The starting design was a 64-residue helical minibinder that sat against 3-hydroxyacyl-thioester dehydratase HtdZ using its second and third helices, the loop between them and its C-terminal tail. None of these binders was made or assayed, and all structures and effects on binding were computed.

Target sequence: MKKLVFENLKELSNIEGKQLPVGEWYTVTQQMINDFANATLDKQWIHIDEEKAAKYSPTKTTIAHGFMSVSMLSELISKQFEVKSVIMGLNYGLNKVRFPNPVPVNSELRLISSVKLIEDFQNGKKLTFDCTIEIKGQEKPACVAEFIFVLFE

Starting binder sequence: SNMTTEELAERIIELYEKVEDGEATDEDYQEAKELLNEYFDRDMSEDEEINHKVGMIYIEIMGV

Predicted structure:
């Protein structure tokens, strides 16, 4: 689905309570997992040791870190809408996060999100998103999160 | 430890039952983590069903 485009923050009221366009599928590669492991220092065998994971992991593969899914939220959300007047966006925080299902390497994931709430925040807007990152072909998602993003114009 | 691989699995499963019931103490979590690390540092069970179950517990407990 196409990205939503707004001229200014005032127009965002039109999407409060509504679902954003469904995200595009993206693949979680071993290189991405290895890079995340190196950056976060979480090099547990289940993420990076392909031979051991093939034998012993419950998925018979390596798996991505749960927090990798969380770390991608701002980029994934940015693909769903744009506000032309915005000069700065901030990852403000999360209210809650859960990781119902492991993410095997080479899984395809996509973001499903809705705008739960929009509030005035200083001279900008604070947006709370209900986010689900789906795994193609699986009932349980990779991540369920309530993500908070702040926009200033 | 002196436990067989199967005894390790049984103890890990027992500790995880406390976690599921909301009755696990901090000491229970620490024991589970130590046993999970030991389980996957040695030759694991030949029983694939046990390995899968312990692997799912590993995912749940170890912060993967």
């Amino acid at each position: 689905m196409k990205k939503l485009v707004f001229e200014n923050l005032k127009e965002l009221s039109n999407i409060e309570g509504k679902q954003l366009p469904v995200g595009e599928w993206y693949t979680v590669t071993q290189q991405m997992i290895n890079d995340f492991a190196n950056a976060t220092l979480d090099k547990q065998w289940i993420h990076i040791d392909e031979e051991k994971a093939a034998k012993y992991s419950p998925t018979k593969t390596t798996i991505a870190h749960g927090f990798m899914s969380v770390s991608m939220l701002s980029e994934l959300i940015s693909k769903q809408f744009e506000v032309k007047s915005v000069i700065m966006g901030l990852n403000y925080g999360l209210n809650k996060v859960r990781f119902p299902n492991p993410v095997p390497v080479n899984s395809e994931l996509r973001l499903i999100s809705s705008v739960k709430l929009i509030e005035d925040f200083q001279n900008g807007k604070k947006l709370t998103f209900d986010c689900t990152i789906e795994i193609k072909g699986q009932e349980k998602p990779a991540c369920v999160a309530e993500f908070i993003f702040v926009l200033f114009e | 430890s002196n436990m067989t691989t199967e005894e390790l699995a049984e103890r890990i499963i027992e500790l995880y039952e406390k976690v599921e019931d909301g009755e696990a103490t901090d000491e229970d979590y620490q024991e589970a983590k130590e046993l999970l690390n030991e389980y996957f540092d040695r030759d694991m069970s030949e029983d694939e069903e046990i390995n899968h179950k312990v692997g799912m517990i590993y995912i749940e407990i170890m912060g993967v």

On helix 2, binder Phe40 lay against target Trp45 and Tyr56, and its backbone hydrogen-bonded to target Lys52. In the loop, binder Met44 also touched target Tyr56. On helix 3, binder Glu48 formed a salt bridge with target Lys60, while binder His52 and Met56 rested on target Pro58. Binder Tyr58 hydrogen-bonded to target Gln44 and Trp45 and packed against Trp45 and Ile46, and binder Ile59 met target Ile46, Pro58, Ile63 and Pro102. In the tail, binder Val64 touched target Ile46 and Ile63 and made a main-chain hydrogen bond with target Gly66.

The first mutant, Asp41Ser, left computed binding about the same. Aspartate and serine at this helix 2 position both only grazed target Lys52, so there was probably little to gain or lose. The starting design remained the current lead.

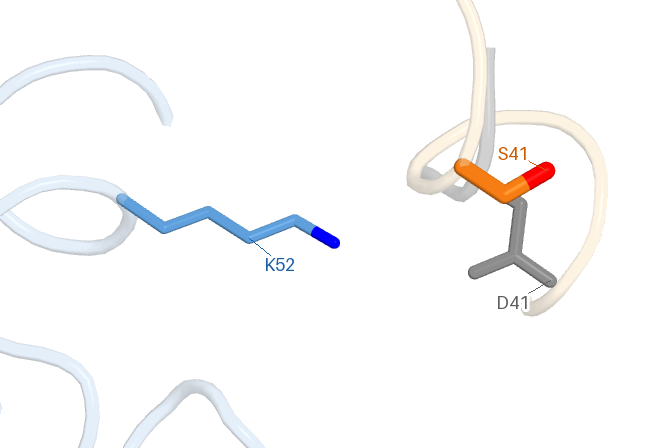
Asp41Ser beside target Lys52, with the old side chain in gray, the new one in orange and the target in blue. Throughout, dashed lines are the polar contacts of just the one model drawn; a bond that most other predictions lack is treated as absent in the text.

Ser45Gly, His52Arg and Tyr58Phe, made together, were predicted to strengthen binding greatly. In the binder loop, Ser45 had lacked a steady partner, whereas the Gly45 backbone hydrogen-bonded to target Lys55 and Tyr56. Binder Arg52 left target Pro58, lay along target Lys55 and Lys60, and hydrogen-bonded to the target backbone at Ala54, Lys55 and Ser57. Binder Phe58 kept the tyrosine's packing without its hydrogen bonds. Elsewhere, binder Tyr39 reached target Tyr56, and binder Asp43 gained packing with target Lys52 and a salt bridge to Lys55. Binder Met44 eased away from target Tyr56, as did binder Val64 from target Ile63. No single replacement could be credited, and all three were carried forward as the current lead.

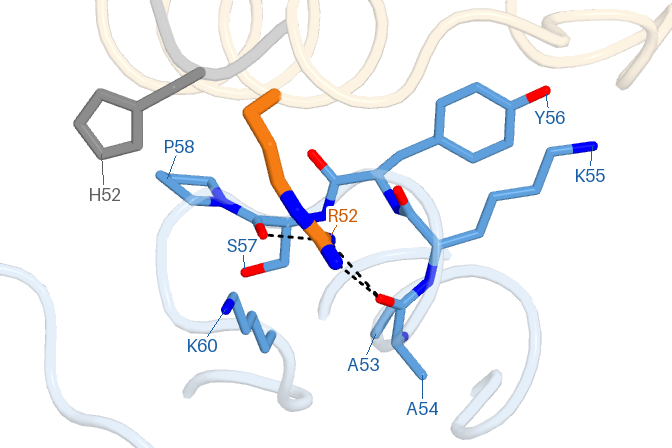
His52Arg with target residues Ala53 through Pro58 and Lys60.

With Phe58Ala, computed binding went down sharply. The ring on binder helix 3 had covered target Trp45 and Ile46, a hydrophobic surface that a methyl group was probably too small to reach. The mutant could not be placed reliably on the target and was dropped.

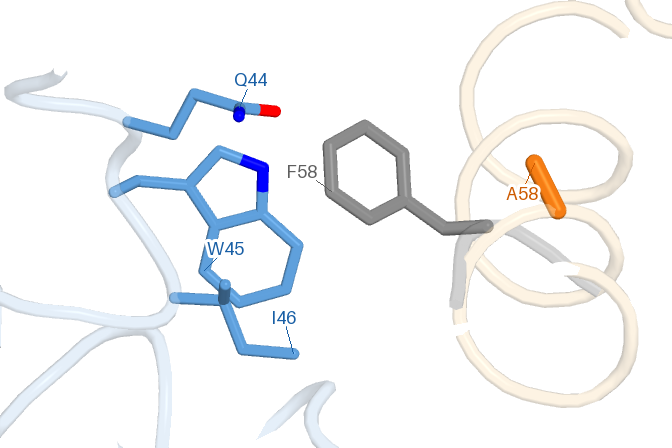
Phe58Ala with target Gln44, Trp45 and Ile46.

Arg52Lys was predicted to weaken binding greatly, although it preserved the positive charge. No trustworthy bound structure emerged, so only the old contacts offered a clue. Arginine's broad guanidinium group can donate hydrogen bonds to several carbonyls at once, and lysine's amine probably could not span the target backbone at Ala54, Lys55 and Ser57 in the same way.

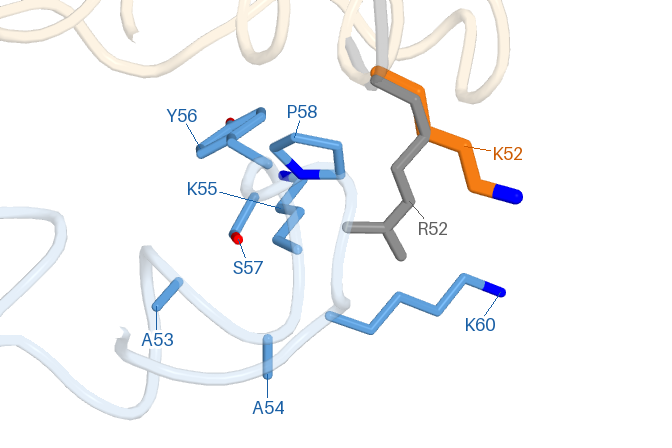
Arg52Lys alongside the target's Ala53 to Pro58 segment and Lys60.

The loop replacement Met44Glu raised computed binding and became part of the current lead. The methionine had by then only brushed target Tyr56, while the glutamate made a backbone hydrogen bond to it. Because that bond used the binder's main chain, the gain may have come from how the loop settled, or from having a polar side chain at a position with little packing to do.

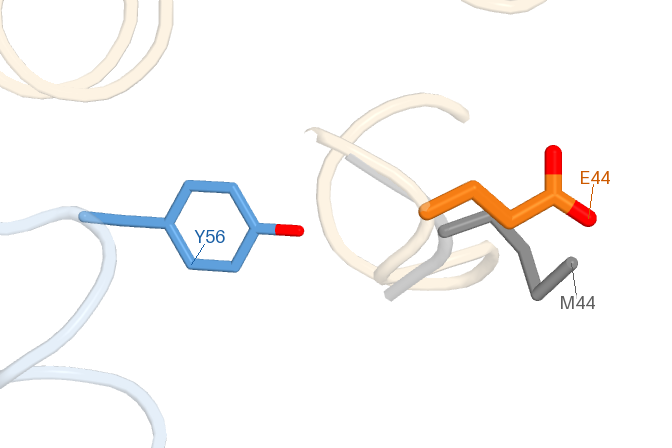
Met44Glu next to target Tyr56.

Computed binding fell steeply with Asp43Gly. This binder loop aspartate had packed against target Lys52 and Tyr56, hydrogen-bonded to Tyr56, and held target Lys55 through both a salt bridge and a backbone hydrogen bond. Glycine offered only backbone hydrogen bonds to target Lys55 and Tyr56, which apparently could not make up for the missing charge and packing.

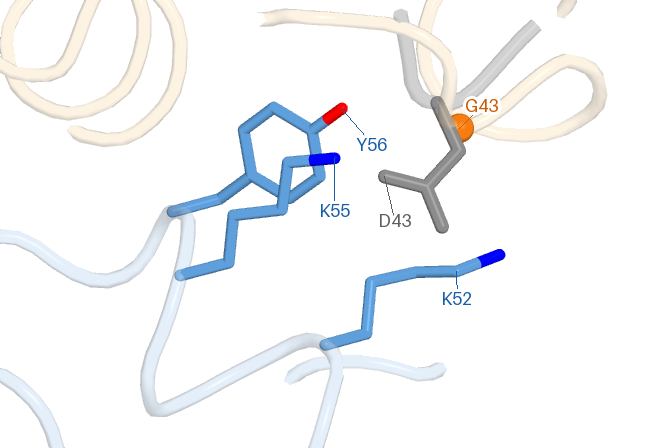
Asp43Gly with target Lys52, Lys55 and Tyr56.

Phe40Ser, on helix 2, was predicted to weaken binding by a wide margin. The serine kept the backbone bond to target Lys52, still touched target Trp45 and even hydrogen-bonded to it, but no longer reached target Tyr56. A small polar group seemed a poor substitute for a ring lying against both aromatic residues.

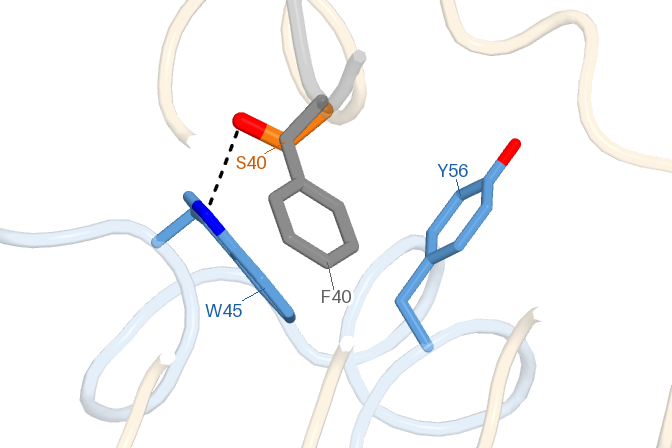
Phe40Ser with target Trp45 and Tyr56.

For Asp43Ile, computed binding was far below that of the current lead. The mutant's position on the target was too uncertain for its contacts to be read. Isoleucine had the bulk that glycine lacked, but neither could pair with the charge of target Lys55, which suggested that the aspartate's carboxylate mattered more than simply filling the space.

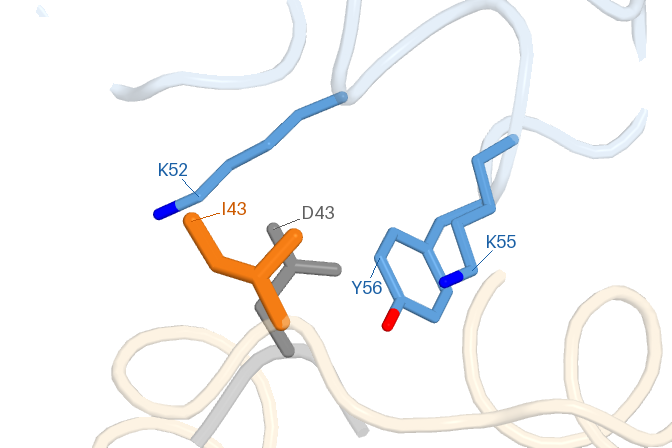
Asp43Ile near target Lys52, Lys55 and Tyr56.

Phe58Tyr, a return to the starting residue, was predicted to strengthen binding. The ring stayed on target Trp45 and Ile46, and the tyrosine hydrogen-bonded to target Gln44, which phenylalanine had only leaned against. Binder Gly63 also gained a backbone hydrogen bond to that glutamine, while binder Glu48 lost its salt bridge to target Lys60. The hydroxyl appeared to suit the polar edge of this patch, so the earlier triple mutant had probably improved despite Tyr58Phe. This mutant became the current lead.

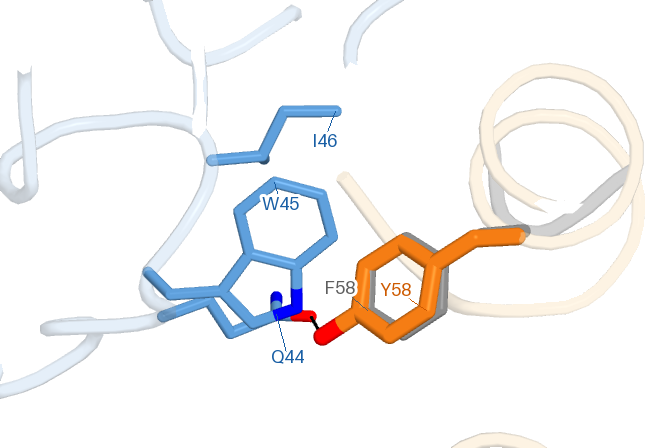
Phe58Tyr with target Gln44, Trp45 and Ile46.

Combining Ile50Thr, Glu60Val and Gly63Asp sent computed binding down. Binder positions 50 and 60, on helix 3, had no lasting contact with the target before or after, and Asp63 in the tail kept the backbone bond to target Gln44. The losses appeared in the binder loop, where Glu44 gave up its backbone bond to target Tyr56 and Gly45 its bond to target Lys55. The contacts did not reveal which replacement was responsible, and none was kept.

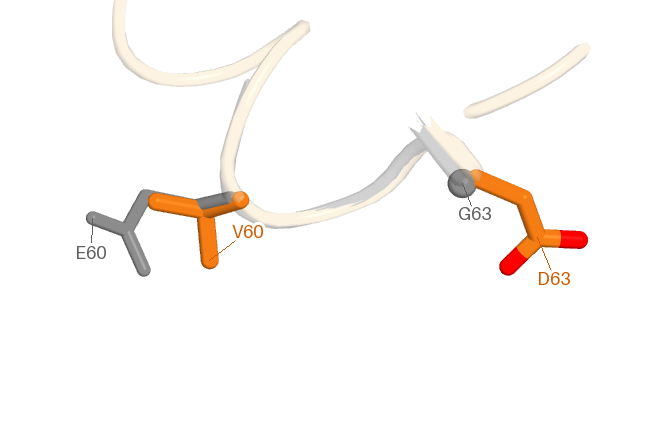
Gly63Asp and Glu60Val on the binder, with no target residue close enough to be drawn.

Arg52Tyr was predicted to weaken binding. The tyrosine rested on target Pro58, much as the original histidine had, and the hydrogen bonds to the target backbone at Ala54, Lys55 and Ser57 disappeared. Binder Ile59 also lost touch with target Ile63. Ring packing here seemed to be worth less than the arginine's polar network.

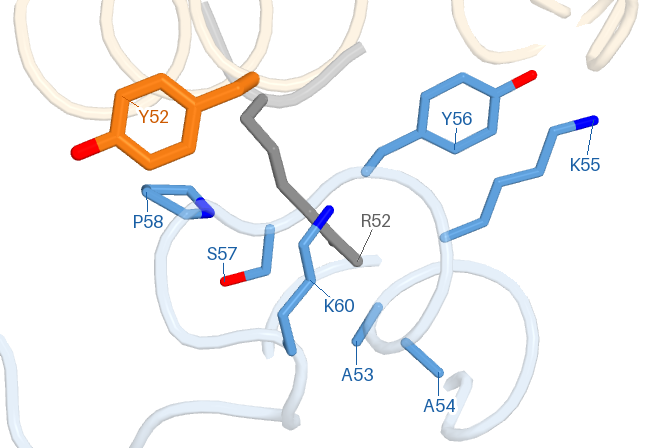
Arg52Tyr with target Ala53 through Pro58 and Lys60.

Ile59Glu lowered computed binding. The glutamate on helix 3 touched the same target residues as the isoleucine, namely Ile46, Pro58 and Ile63, and binder Glu48 regained its salt bridge with target Lys60. The contacts alone therefore did not explain the drop. The likely cost was stripping water from a charged group to hold it against hydrophobic side chains.

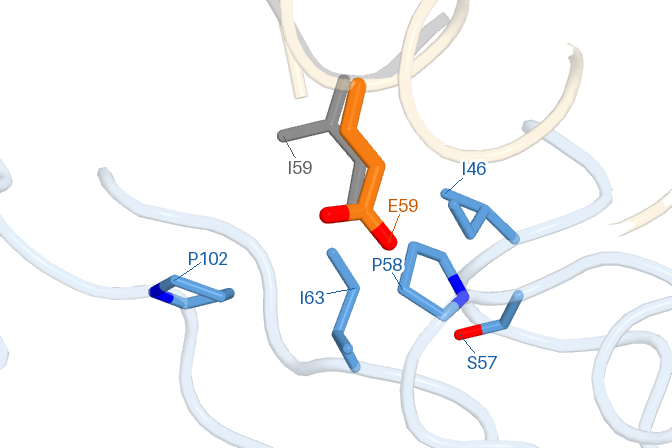
Ile59Glu among target Ile46, Ser57, Pro58, Ile63 and Pro102.

A mutant carrying Asp43Asn, Gly45Pro and Arg52Met was predicted to weaken binding severely. Binder Asn43 still touched target Lys52 but lost the salt bridge to Lys55 and the contacts with Tyr56. Binder Pro45, which has no backbone NH, pressed against target Lys55 and Tyr56 without hydrogen-bonding to them, and binder Met52 kept only the packing against target Lys60. The salt bridge from binder Glu48 to that lysine returned. Each replacement removed polar contacts with the same stretch of the target, so their shares of the loss could not be separated.

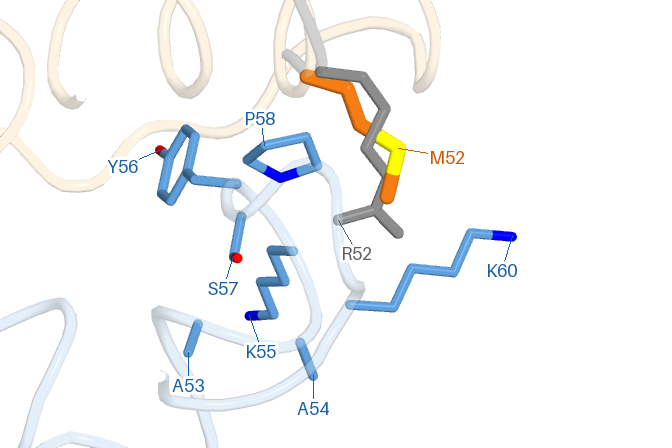
Arg52Met beside target Ala53 through Pro58 and Lys60.

Computed binding went down with Glu48Tyr. In the current lead this helix 3 glutamate made only glancing contact with target Lys60, whereas the tyrosine both packed against the lysine and hydrogen-bonded to it. The added contacts did not account for the result, though removing a negative charge near a lysine-rich surface may have contributed.

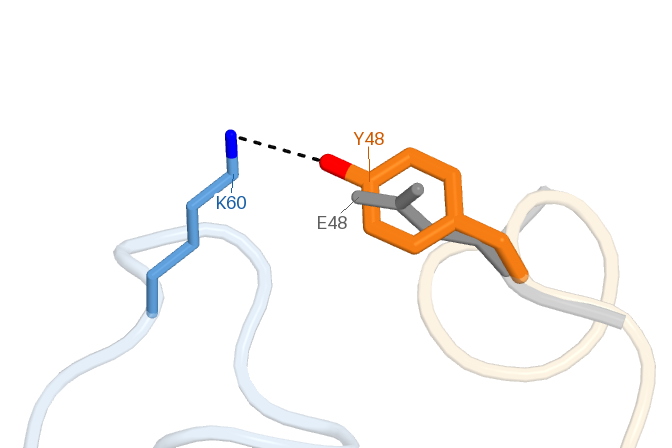
Glu48Tyr next to target Lys60.

Met62Asp, in the binder's tail, brought a large fall in computed binding. The methionine had only skimmed target Gln44, and the aspartate found no consistent partner. Farther off, binder Asp43 lost its packing with target Lys52, binder Glu44 its backbone bond to target Tyr56, and binder Arg52 its bond to target Ala54. Binder Glu48, Arg52 and Val64 gained contacts with target Lys60, Pro58 and His47, respectively. Such scattered changes hinted that the methionine helped to shape or seat the binder.

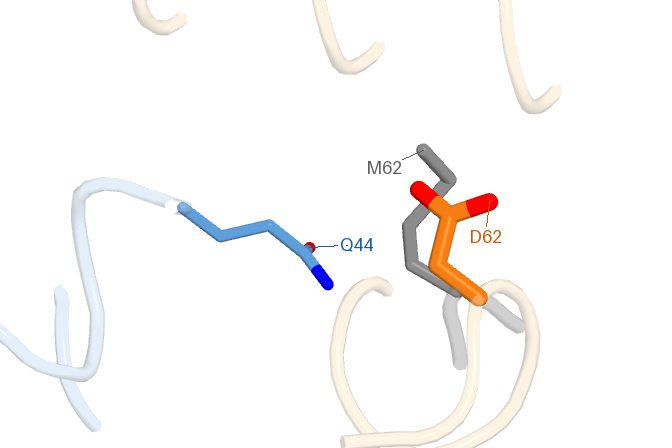
Met62Asp near target Gln44.

Phe40Tyr was predicted to weaken binding. The new ring kept the packing against target Trp45 and Tyr56, and the backbone bond to target Lys52 survived. However, binder Asp43 came off target Lys52, and binder Arg52 lost its bonds to the backbone of target Ala54 and Lys55. Making room for the hydroxyl may have shifted the neighbouring interface, and the current lead kept its phenylalanine.

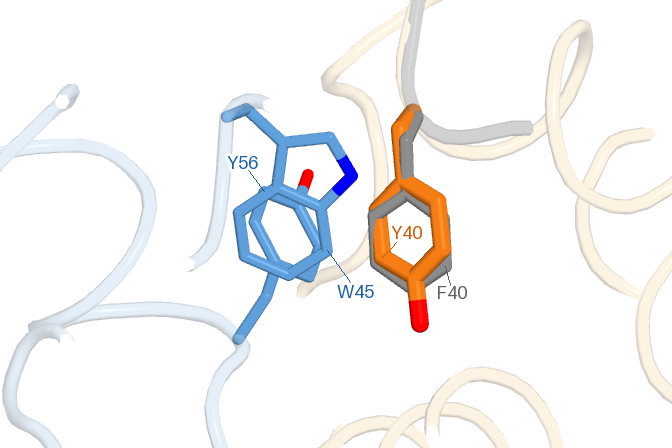
Phe40Tyr with target Trp45 and Tyr56.

The best design overall was the one reached with Phe58Tyr. It differed from the start by Met44Glu, Ser45Gly and His52Arg, its computed binding was far stronger, and its interface was predicted with confidence.

Final binder sequence: SNMTTEELAERIIELYEKVEDGEATDEDYQEAKELLNEYFDRDEGEDEEINRKVGMIYIEIMGV

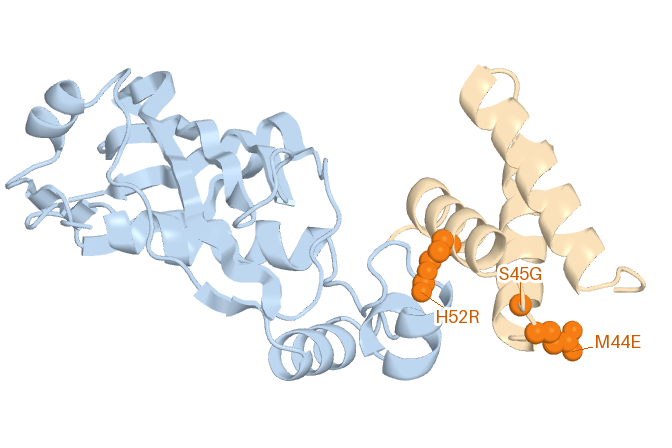
The whole final complex, with the target in pale blue, the binder in pale orange and the side chains that differ from the start as orange spheres.

Taken together, the predictions favored a binder that covered the target's hydrophobic residues and hydrogen-bonded to the lysine-rich stretch beside them. For the packing, they favored phenylalanine at binder position 40 against target Trp45 and Tyr56, tyrosine at 58 against target Trp45 and Ile46 with a bond to Gln44, and a nonpolar isoleucine at 59 against target Ile46, Pro58 and Ile63. For the polar contacts, they favored aspartate at binder position 43 to pair with target Lys55, and arginine at 52 to engage the target backbone at Ala54, Lys55 and Ser57. Binder Glu44 and Gly45 added main-chain bonds around target Tyr56, although the glycine was never examined alone.

The predictions went against shrinking the rings at binder positions 40 and 58, adding a hydroxyl at 40, putting tyrosine at 48, or placing an acid at 59 or 62. They also went against every replacement tried for binder Asp43 and Arg52, even the lysine that preserved the arginine's charge.